# Reading a nanobody interface through its mutations

The target, leucine-rich repeat-containing protein 40-like isoform X2 from Pectinidae: MAAEAALVAQRLQEAQENNKIELNMSDNKLSEFPEEMSEMTDIQTLDISKNQFTCLPDVVYQYSKLHRLKLDHNHISDIDVERLIQMSSLQEVDLRGNPLSPEAKCRLQESSIKVLLDRPEEGDS

The starting nanobody (VHH): QVQLVESGGGLVQPRGSLRLSCAASGFTFSSYQMSWYRQAPGKEREMVSTISRSGKYTNYSDSVKGRFTISRDNAKNTVYLHMNSLKPEDTAVYYCNAYSYYDGPWGQGTQVTVSS

A model of the two together, with the target as the first chain:
């Protein structure tokens, strides 16, 4: 919406001024990426936490230098786990507070990526 | 309830070696990645190494790569950290974790002290 678009444009401009390495778009009610994000391929840290994403936008898989990805507190239930695992620069993904399937959680934890997930409920033993 | 018990720390000379163990209970150990973290006085807790749930895949921080080896034994619900070529900057309390490092629970940790 208009206010979120203005804040997003401001954040993109700030990332430009900081050599396009870190981008924080947290808490903006986003459910889609602006098209400008396709141009920011040098990002090493991306924070899109606390938004309304239901899946991981395709452009994220193109960030070949991405080390850290914060996706926590969205509505992500559908993620291409194999594409995520193949991102050779990716070291850490925060997925806490998302409705991931048990299969996605299991597959992600059979990779070299440090995956932050919600802890099991106390009776999950 | 989830419990994590670290052991194997101690005082060692530089270039020495230690093997840390973490015994886990209260959850299905073989379903989770395990990580080692460390915290030196006055510093933030930092990730040291992570091992996938089967043990097939591992990851190391740059500061320990080539010197430390993480492994796990799912039959014993135990994760290990083999530390070689120890340096004074490795001095810290070492913790294992199966969850986000923000959410605990954490064990008591095991102190590793490398003399300077």
């Amino acid at each position: 919406m208009a206010a979120e678009a203005a804040l997003v444009a401001q954040r993109l401009q700030e990332a430009q001024e900081n050599n396009k390495i870190e981008l924080n778009m947290s808490d903006n009610k986003l459910s889609e990426f602006p098209e400008e994000m396709s141009e920011m391929t040098d990002i090493q840290t991306l924070d899109i936490s606390k938004n309304q994403f239901t899946c991981l936008p395709d452009v994220v898989y193109q960030y070949s230098k991405l080390h850290r990805l914060k996706l926590d507190h969205n509505h992500i239930s559908d993620i291409d786990v194999e594409r995520l695992i193949q991102m050779s620069s990716l070291q850490e993904v925060d997925l806490r507070g998302n409705p991931l399937s048990p299969e996605a959680k299991c597959r992600l934890q059979e990779s070299s990526i440090k995956v932050l997930l919600d802890r099991p409920e106390e009776g999950d033993s | 309830q989830v419990q994590l018990v670290e052991s194997g720390g101690g005082l060692v000379q530089p270039r020495g070696s230690l093997r840390l163990s973490c015994a886990a209970s209260g959850f299905t150990f073989s379903s989770y990645q395990m990580s080692w973290y460390r915290q030196a006085p006055g510093k933030e807790r930092e990730m040291v190494s992570t091992i996938s749930r089967s043990g097939k895949y591992t990851n190391y921080s740059d500061s320990v790569k080539g010197r430390f080896t993480i492994s796990r034994d799912n039959a014993k619900n135990t994760v290990y950290l083999h530390m070689n070529s120890l340096k004074p900057e490795d001095t810290a309390v070492y913790y294992c974790n199966a969850y986000s490092y923000y959410d605990g629970p954490w064990g008591q940790g095991t102190q590793v002290t490398v003399s300077s």

Residues are numbered sequentially along each chain, not by an antibody scheme. Every structure here, and every gain, loss or lack of change, is estimated by computation rather than measured.

The site centres on target residues 108 to 120, where a helix runs through a loop into a short strand and then another loop. In the binder's CDR1, Q33 hydrogen-bonds to the backbone of target I113 and V115. CDR2 gathers around target Q109 and E110, while CDR3 meets target R96, L116, R119 and P120. Each design is built from and compared with the reference, the best design so far, which is initially the starting nanobody.

## CDR3 and its neighbouring loops

D103S is predicted to be harmful. Binder D103 only grazes target R96 and R119, and serine keeps just the touch on R119. Elsewhere, binder Y32 loses its hydrogen bond to target D124, and binder T50 its packing on target K114. A negative charge near two arginines may be useful even without close contact.

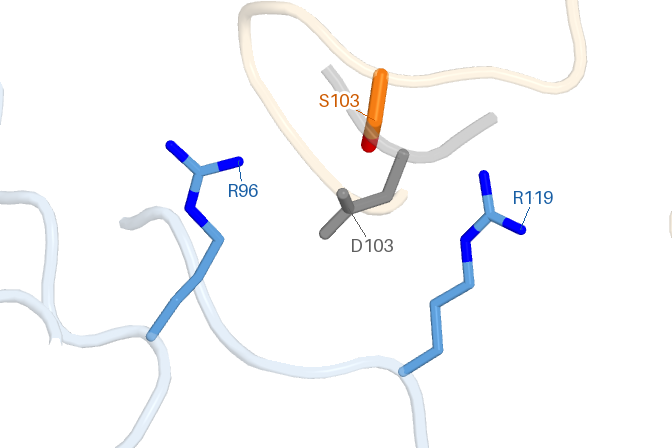
D103S beside target R96 and R119, with the old side chain gray, the new one orange and target residues blue. Each close-up shows one of several predicted models, with close polar atoms joined by dashes; some don't hold up in repeat predictions, and the text doesn't count them.

With S52T/Y99N/Y102S, computed binding goes down sharply. In the reference, binder S52 hydrogen-bonds to target E110, Y99 rests on target R119 and P120, and Y102 lies against target R96. The variant cannot be placed reliably, so its new contacts are unknown and no single mutation can be blamed.

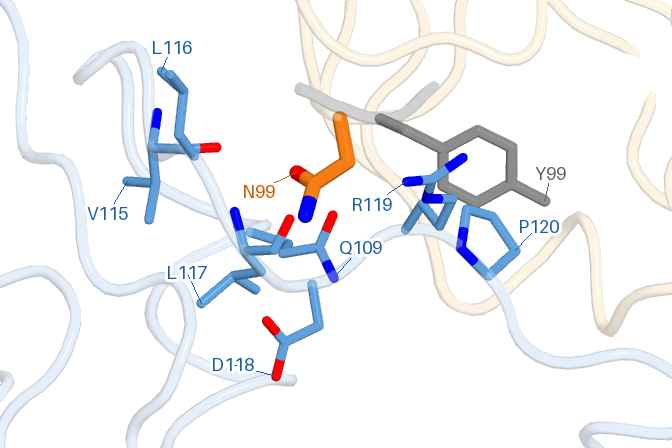
Y99N with target Q109 and the stretch from V115 to P120.

Y32M/R53I/G104A underperforms badly in silico. Methionine gives up the tyrosine's contacts with target P120 and D124 and merely brushes target Q109. Isoleucine keeps the backbone pairing with Q109 but loses the arginine's hydrogen bond to target C106, and alanine loses the glycine's faint touch on target R119. The binder shifts, and its S35 and T50 let go of target K114, although its Y99 now packs there.

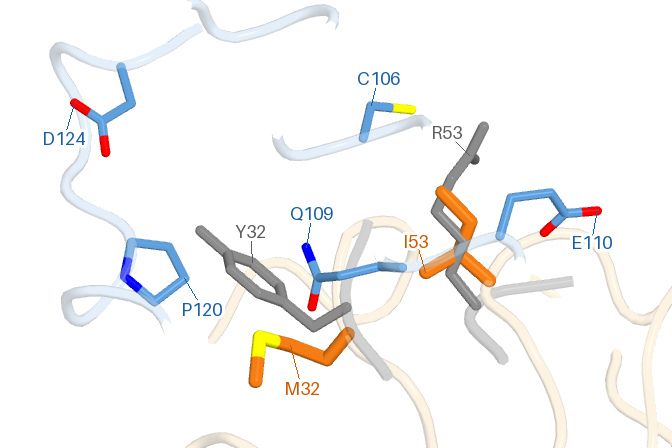
R53I and Y32M with target C106, Q109, E110, P120 and D124.

## CDR1 and CDR2 along the target's helix and strand

S35Y is expected to reduce affinity greatly. The binder's small serine hydrogen-bonds to target K114, whereas the tyrosine version yields no dependable complex. A plausible reading is that an aromatic ring does not fit this space.

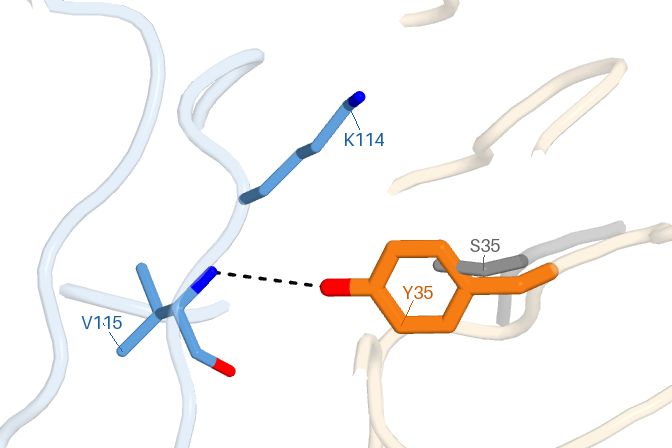
S35Y next to target K114 and V115.

R53T is predicted to be helpful, and this design becomes the reference. Threonine gives up the arginine's contacts with target C106, keeps the backbone pairing and packing with target Q109, and hydrogen-bonds to target E110 through both side chain and backbone. Binder Q33 gains a bond to the backbone of target Q109, while binder Y32 loses its bond to target D124. The short hydroxyl side chain probably suits the glutamate, whose carboxylate can accept several hydrogen bonds at once.

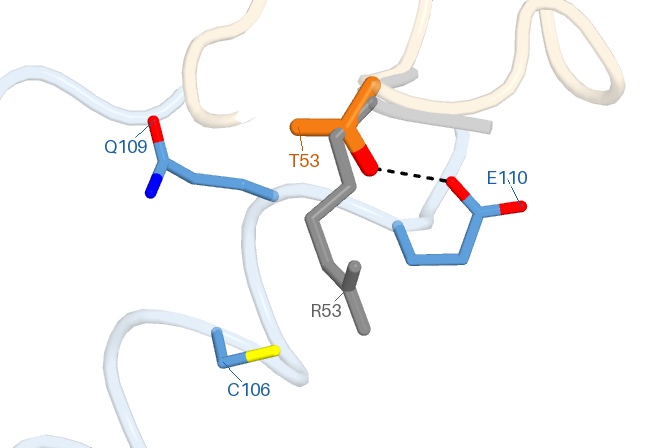
R53T with target C106, Q109 and E110.

## Around the target's arginines and E110

D103Y, made with T53 now in place, is inferior by the score. Aspartate and tyrosine both just skim target R96, so the contacts do not explain the difference. Loss of the negative charge is again a possible cause.

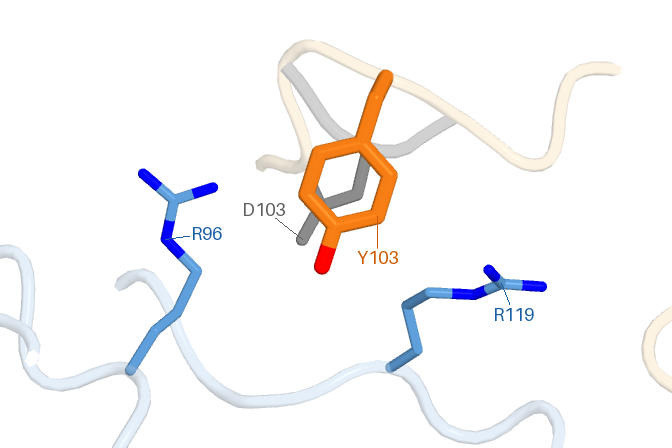
D103Y near target R96 and R119.

S52D sends computed binding down. Aspartate still lies against target E110 but loses the serine's hydrogen bond, and binder T53 loses both of its bonds to that glutamate. New contacts, from T53 to the backbone of target Q109 and from binder S54 to E110, do not compensate. The likely problem is that a hydrogen-bond donor has become an acid facing another acid.

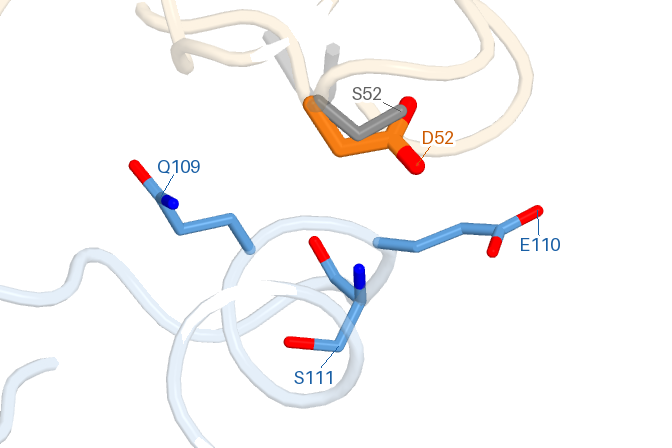
S52D with target Q109, E110 and S111.

S52D/Y99H/D103G is predicted to be very harmful. Binder positions 52, 53 and 54 all lose hydrogen bonds to target E110. Y99, which in this reference only grazes target K114, becomes a histidine that grazes target L117, and glycine drops the aspartate's light contact with target R96. S52D is unfavourable alone, but the shares of the other two mutations cannot be separated.

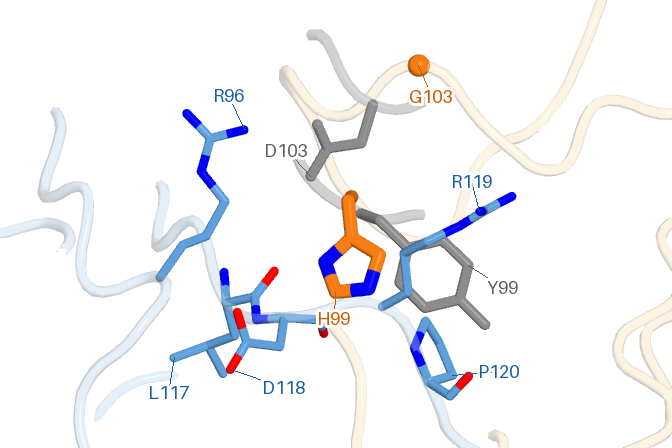
Y99H and D103G with target R96 and L117 to P120.

S52Q/S100D/D103W is far inferior by the score. It replaces a serine bonded to target E110, along with two residues that lightly touch target L117 and R96, respectively. No trustworthy arrangement emerges, so crowding by the larger side chains is only a guess.

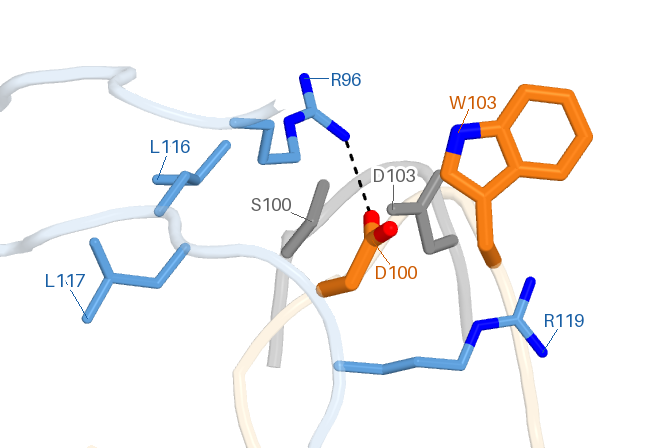
S100D and D103W with target R96, L116, L117 and R119.

## The target's central loop and strand

For T53I/Y57R/S100G, computed binding falls steeply. The mutations remove the threonine hydroxyl that bonds to target E110, the ring that covers target E110, S111 and S112, and a serine at the edge of target L117. The modelled complex is too uncertain to show which loss matters.

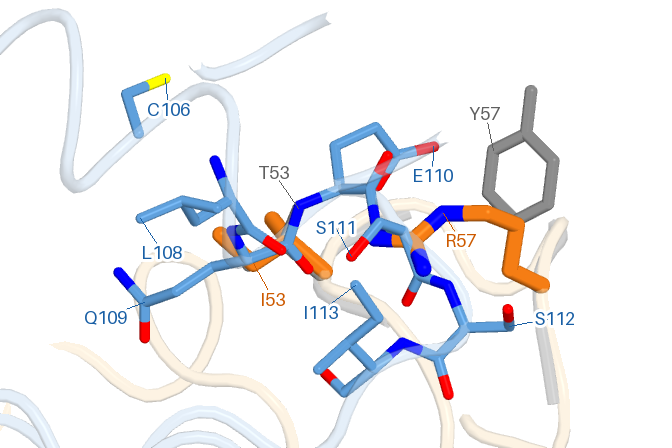
T53I and Y57R, laid onto the reference pose, with target C106 and L108 to I113.

Y99N/S100Q/Y102E strongly outperforms the reference in silico and takes its place, carrying R53T along. Previously, binder Y99 and S100 only brushed the target, and Y102 rested on target L116. Now N99 packs against target K114 and hydrogen-bonds to the backbone of target V115. Q100 bonds to target Q109 and lies along target L117, D118 and R119, while E102 forms a salt bridge with K114.

Amides suit the exposed backbone of a strand and an acid complements a lysine, which may explain the gain. The credit belongs to the set, however: Y99N also appeared in the much poorer S52T/Y99N/Y102S.

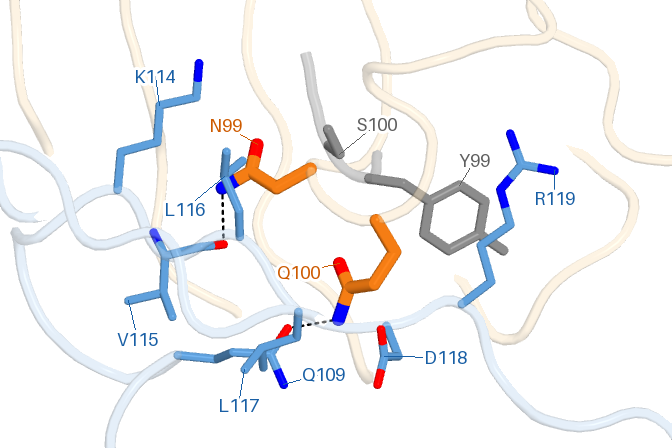
S100Q and Y99N, with the old binder laid onto the new pose, beside target Q109 and K114 to R119.

P105M is expected to reduce affinity. The proline scarcely reaches target R119, and methionine makes no lasting contact. The binder repositions, gaining packing on target Q91, S111 and S112 but losing CDR1 contacts with target Q109 and P120. Proline restricts the backbone, so its role may be to hold the base of CDR3 in shape.

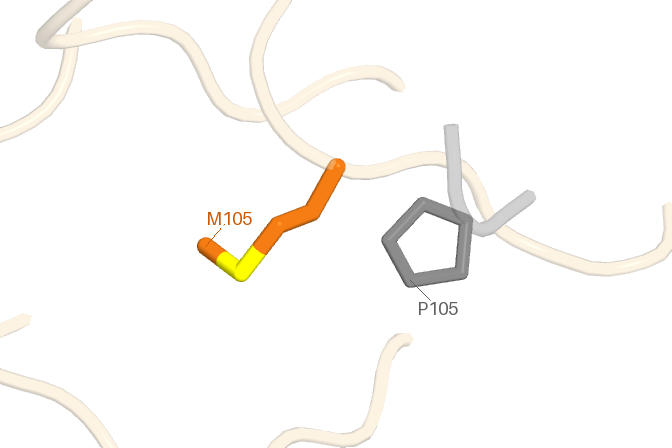
P105M, with the old binder laid onto the new pose and no target residue close enough to draw.

## The CDR2 face

S54Y/Y57T/N59Q underperforms by a wide margin in silico. In the reference, binder S54 hydrogen-bonds to target E110, Y57 covers the loop from E110 to S112, and N59 bonds to the backbone of target Q91 and S112. Changing all three side-chain sizes may spoil that fit, but there is no reliable pose to confirm it.

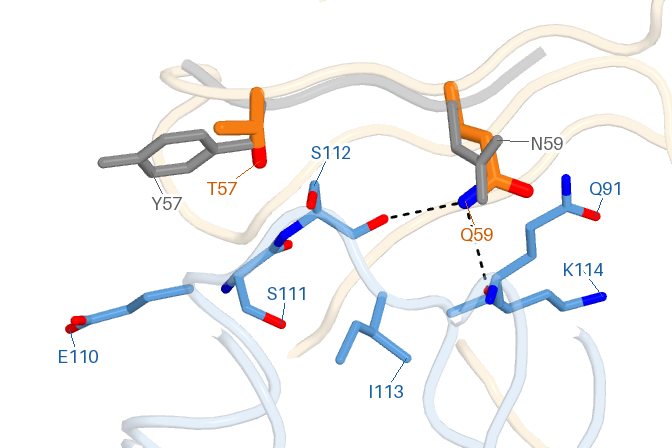
Y57T and N59Q with target Q91 and E110 to K114.

T50K/T53I/S54T is predicted to be strongly harmful. Lysine keeps the packing on target K114 and adds a bond to the backbone of target S112, though it brings like charges together. Isoleucine contacts target E110 but cannot make the threonine's side-chain hydrogen bond, while T54 preserves the serine's bonds to E110. Binder Q33 and N59 lose bonds to the target backbone, suggesting that new local contacts can come at a cost to neighbours.

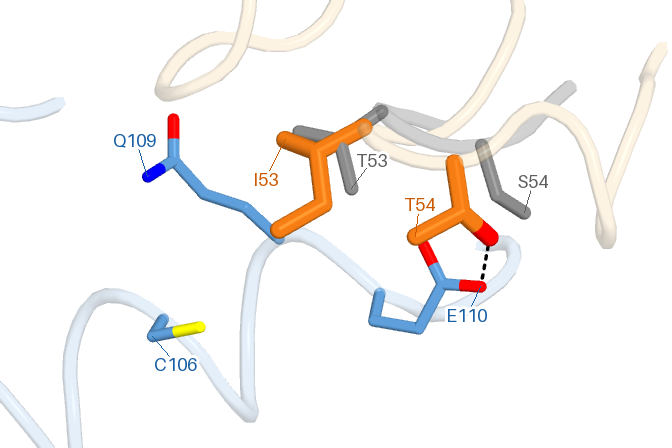
T53I and S54T with target C106, Q109 and E110.

Computed binding drops markedly with S52R/T53V/Y57H. Two hydroxyls that bond to target E110 disappear, and the ring over target E110 to S112 shrinks. Valine resembles threonine in shape but has no side-chain donor. The variant's placement is unresolved, so the cause remains open.

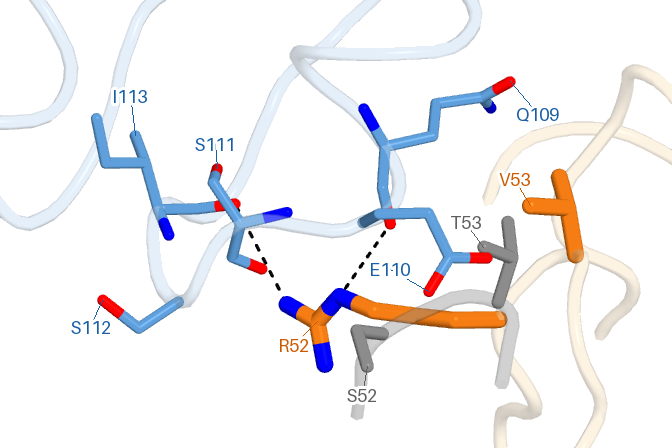
S52R and T53V with target Q109 to I113.

T53W/K56S/Q100N is expected to reduce affinity substantially. A bulky tryptophan replaces the threonine fitted against target Q109 and E110, and serine replaces a lysine that hardly meets E110. Asparagine shortens the glutamine that reaches target Q109. Crowding and lost reach are both plausible, but no credible complex is available to distinguish them.

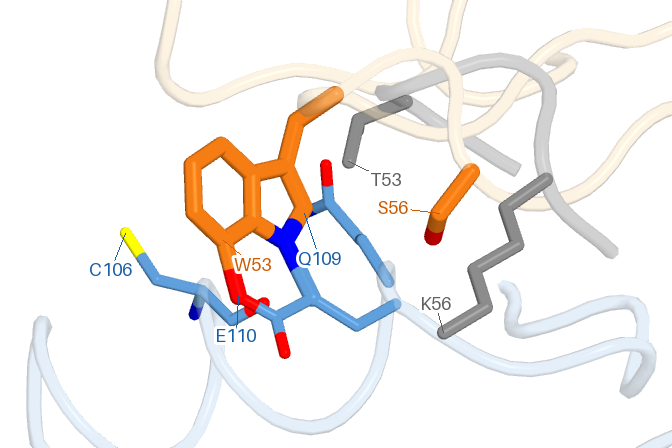
T53W and K56S with target C106, Q109 and E110.

## CDR3 and the target's basic residues

D103E is predicted to be harmless, leaving computed binding about level, and is not carried forward. Where aspartate grazes target R119, the longer glutamate forms a salt bridge with target R96. Together with the serine and tyrosine results, this suggests that keeping the charge matters more than making that particular bridge.

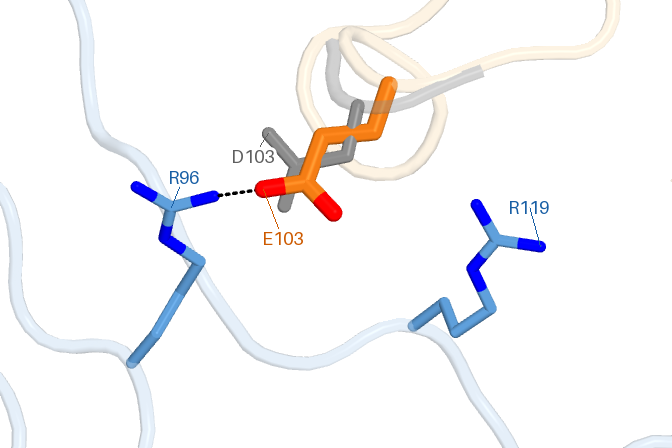
D103E with target R96 and R119.

N99W/Q100A/G104D is greatly inferior by the score. Tryptophan lies on target R119 and P120, abandoning the asparagine's contacts with target K114 and V115. Alanine touches target L116 and R96 but loses the glutamine's bond to target Q109. Aspartate replaces the glycine's backbone bond to R119 with a salt bridge. The binder shifts and its E102 loses the salt bridge to K114, so the new contacts seem a poor exchange for the old.

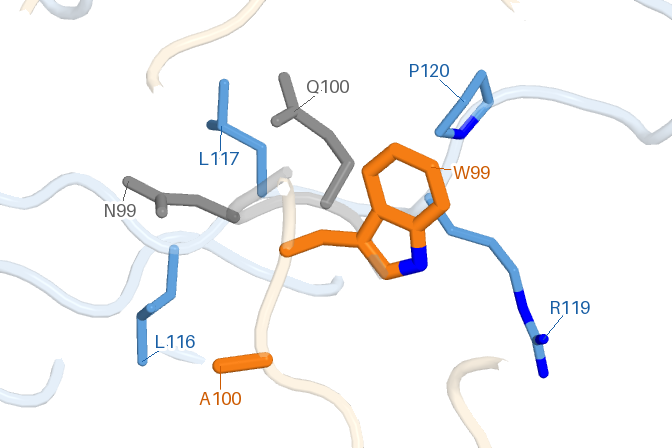
Q100A and N99W, with the old binder laid onto the new pose, beside target L116, L117, R119 and P120.

## The whole interface

The best design is R53T/Y99N/S100Q/Y102E, which far outperforms the start in silico and has a confidently predicted interface.

Its sequence: QVQLVESGGGLVQPRGSLRLSCAASGFTFSSYQMSWYRQAPGKEREMVSTISTSGKYTNYSDSVKGRFTISRDNAKNTVYLHMNSLKPEDTAVYYCNANQYEDGPWGQGTQVTVSS

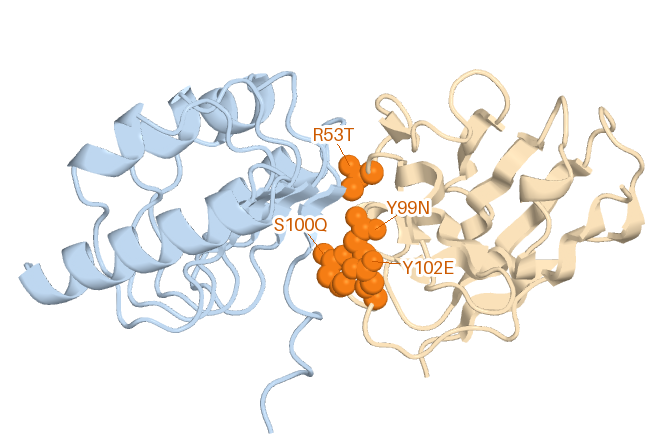
The final complex, with the target pale blue, the binder pale orange and side chains that differ from the start as orange spheres.

The predictions favor small hydroxyl side chains at binder positions 52 to 54, where serine, threonine and serine surround target E110. Beside them, the best design keeps aromatic Y57 over the target loop and uses the amides of Q33 and N59 to hold the target backbone, although none of these three is tested alone.

In CDR3, the predictions favor N99, Q100 and E102 together: a short amide for the backbone of target V115, a longer one reaching target Q109, and an acid for target K114. Binder Y37, M47 and T50 complete the surroundings of that lysine. An acid at binder position 103 and proline at 105 are also preferred, despite little direct contact in the best design.

The predictions argue against a large ring at binder position 35, an acid at 52, and combinations that strip the hydroxyls from CDR2 or trade the amides at 99 and 100 for nonpolar side chains.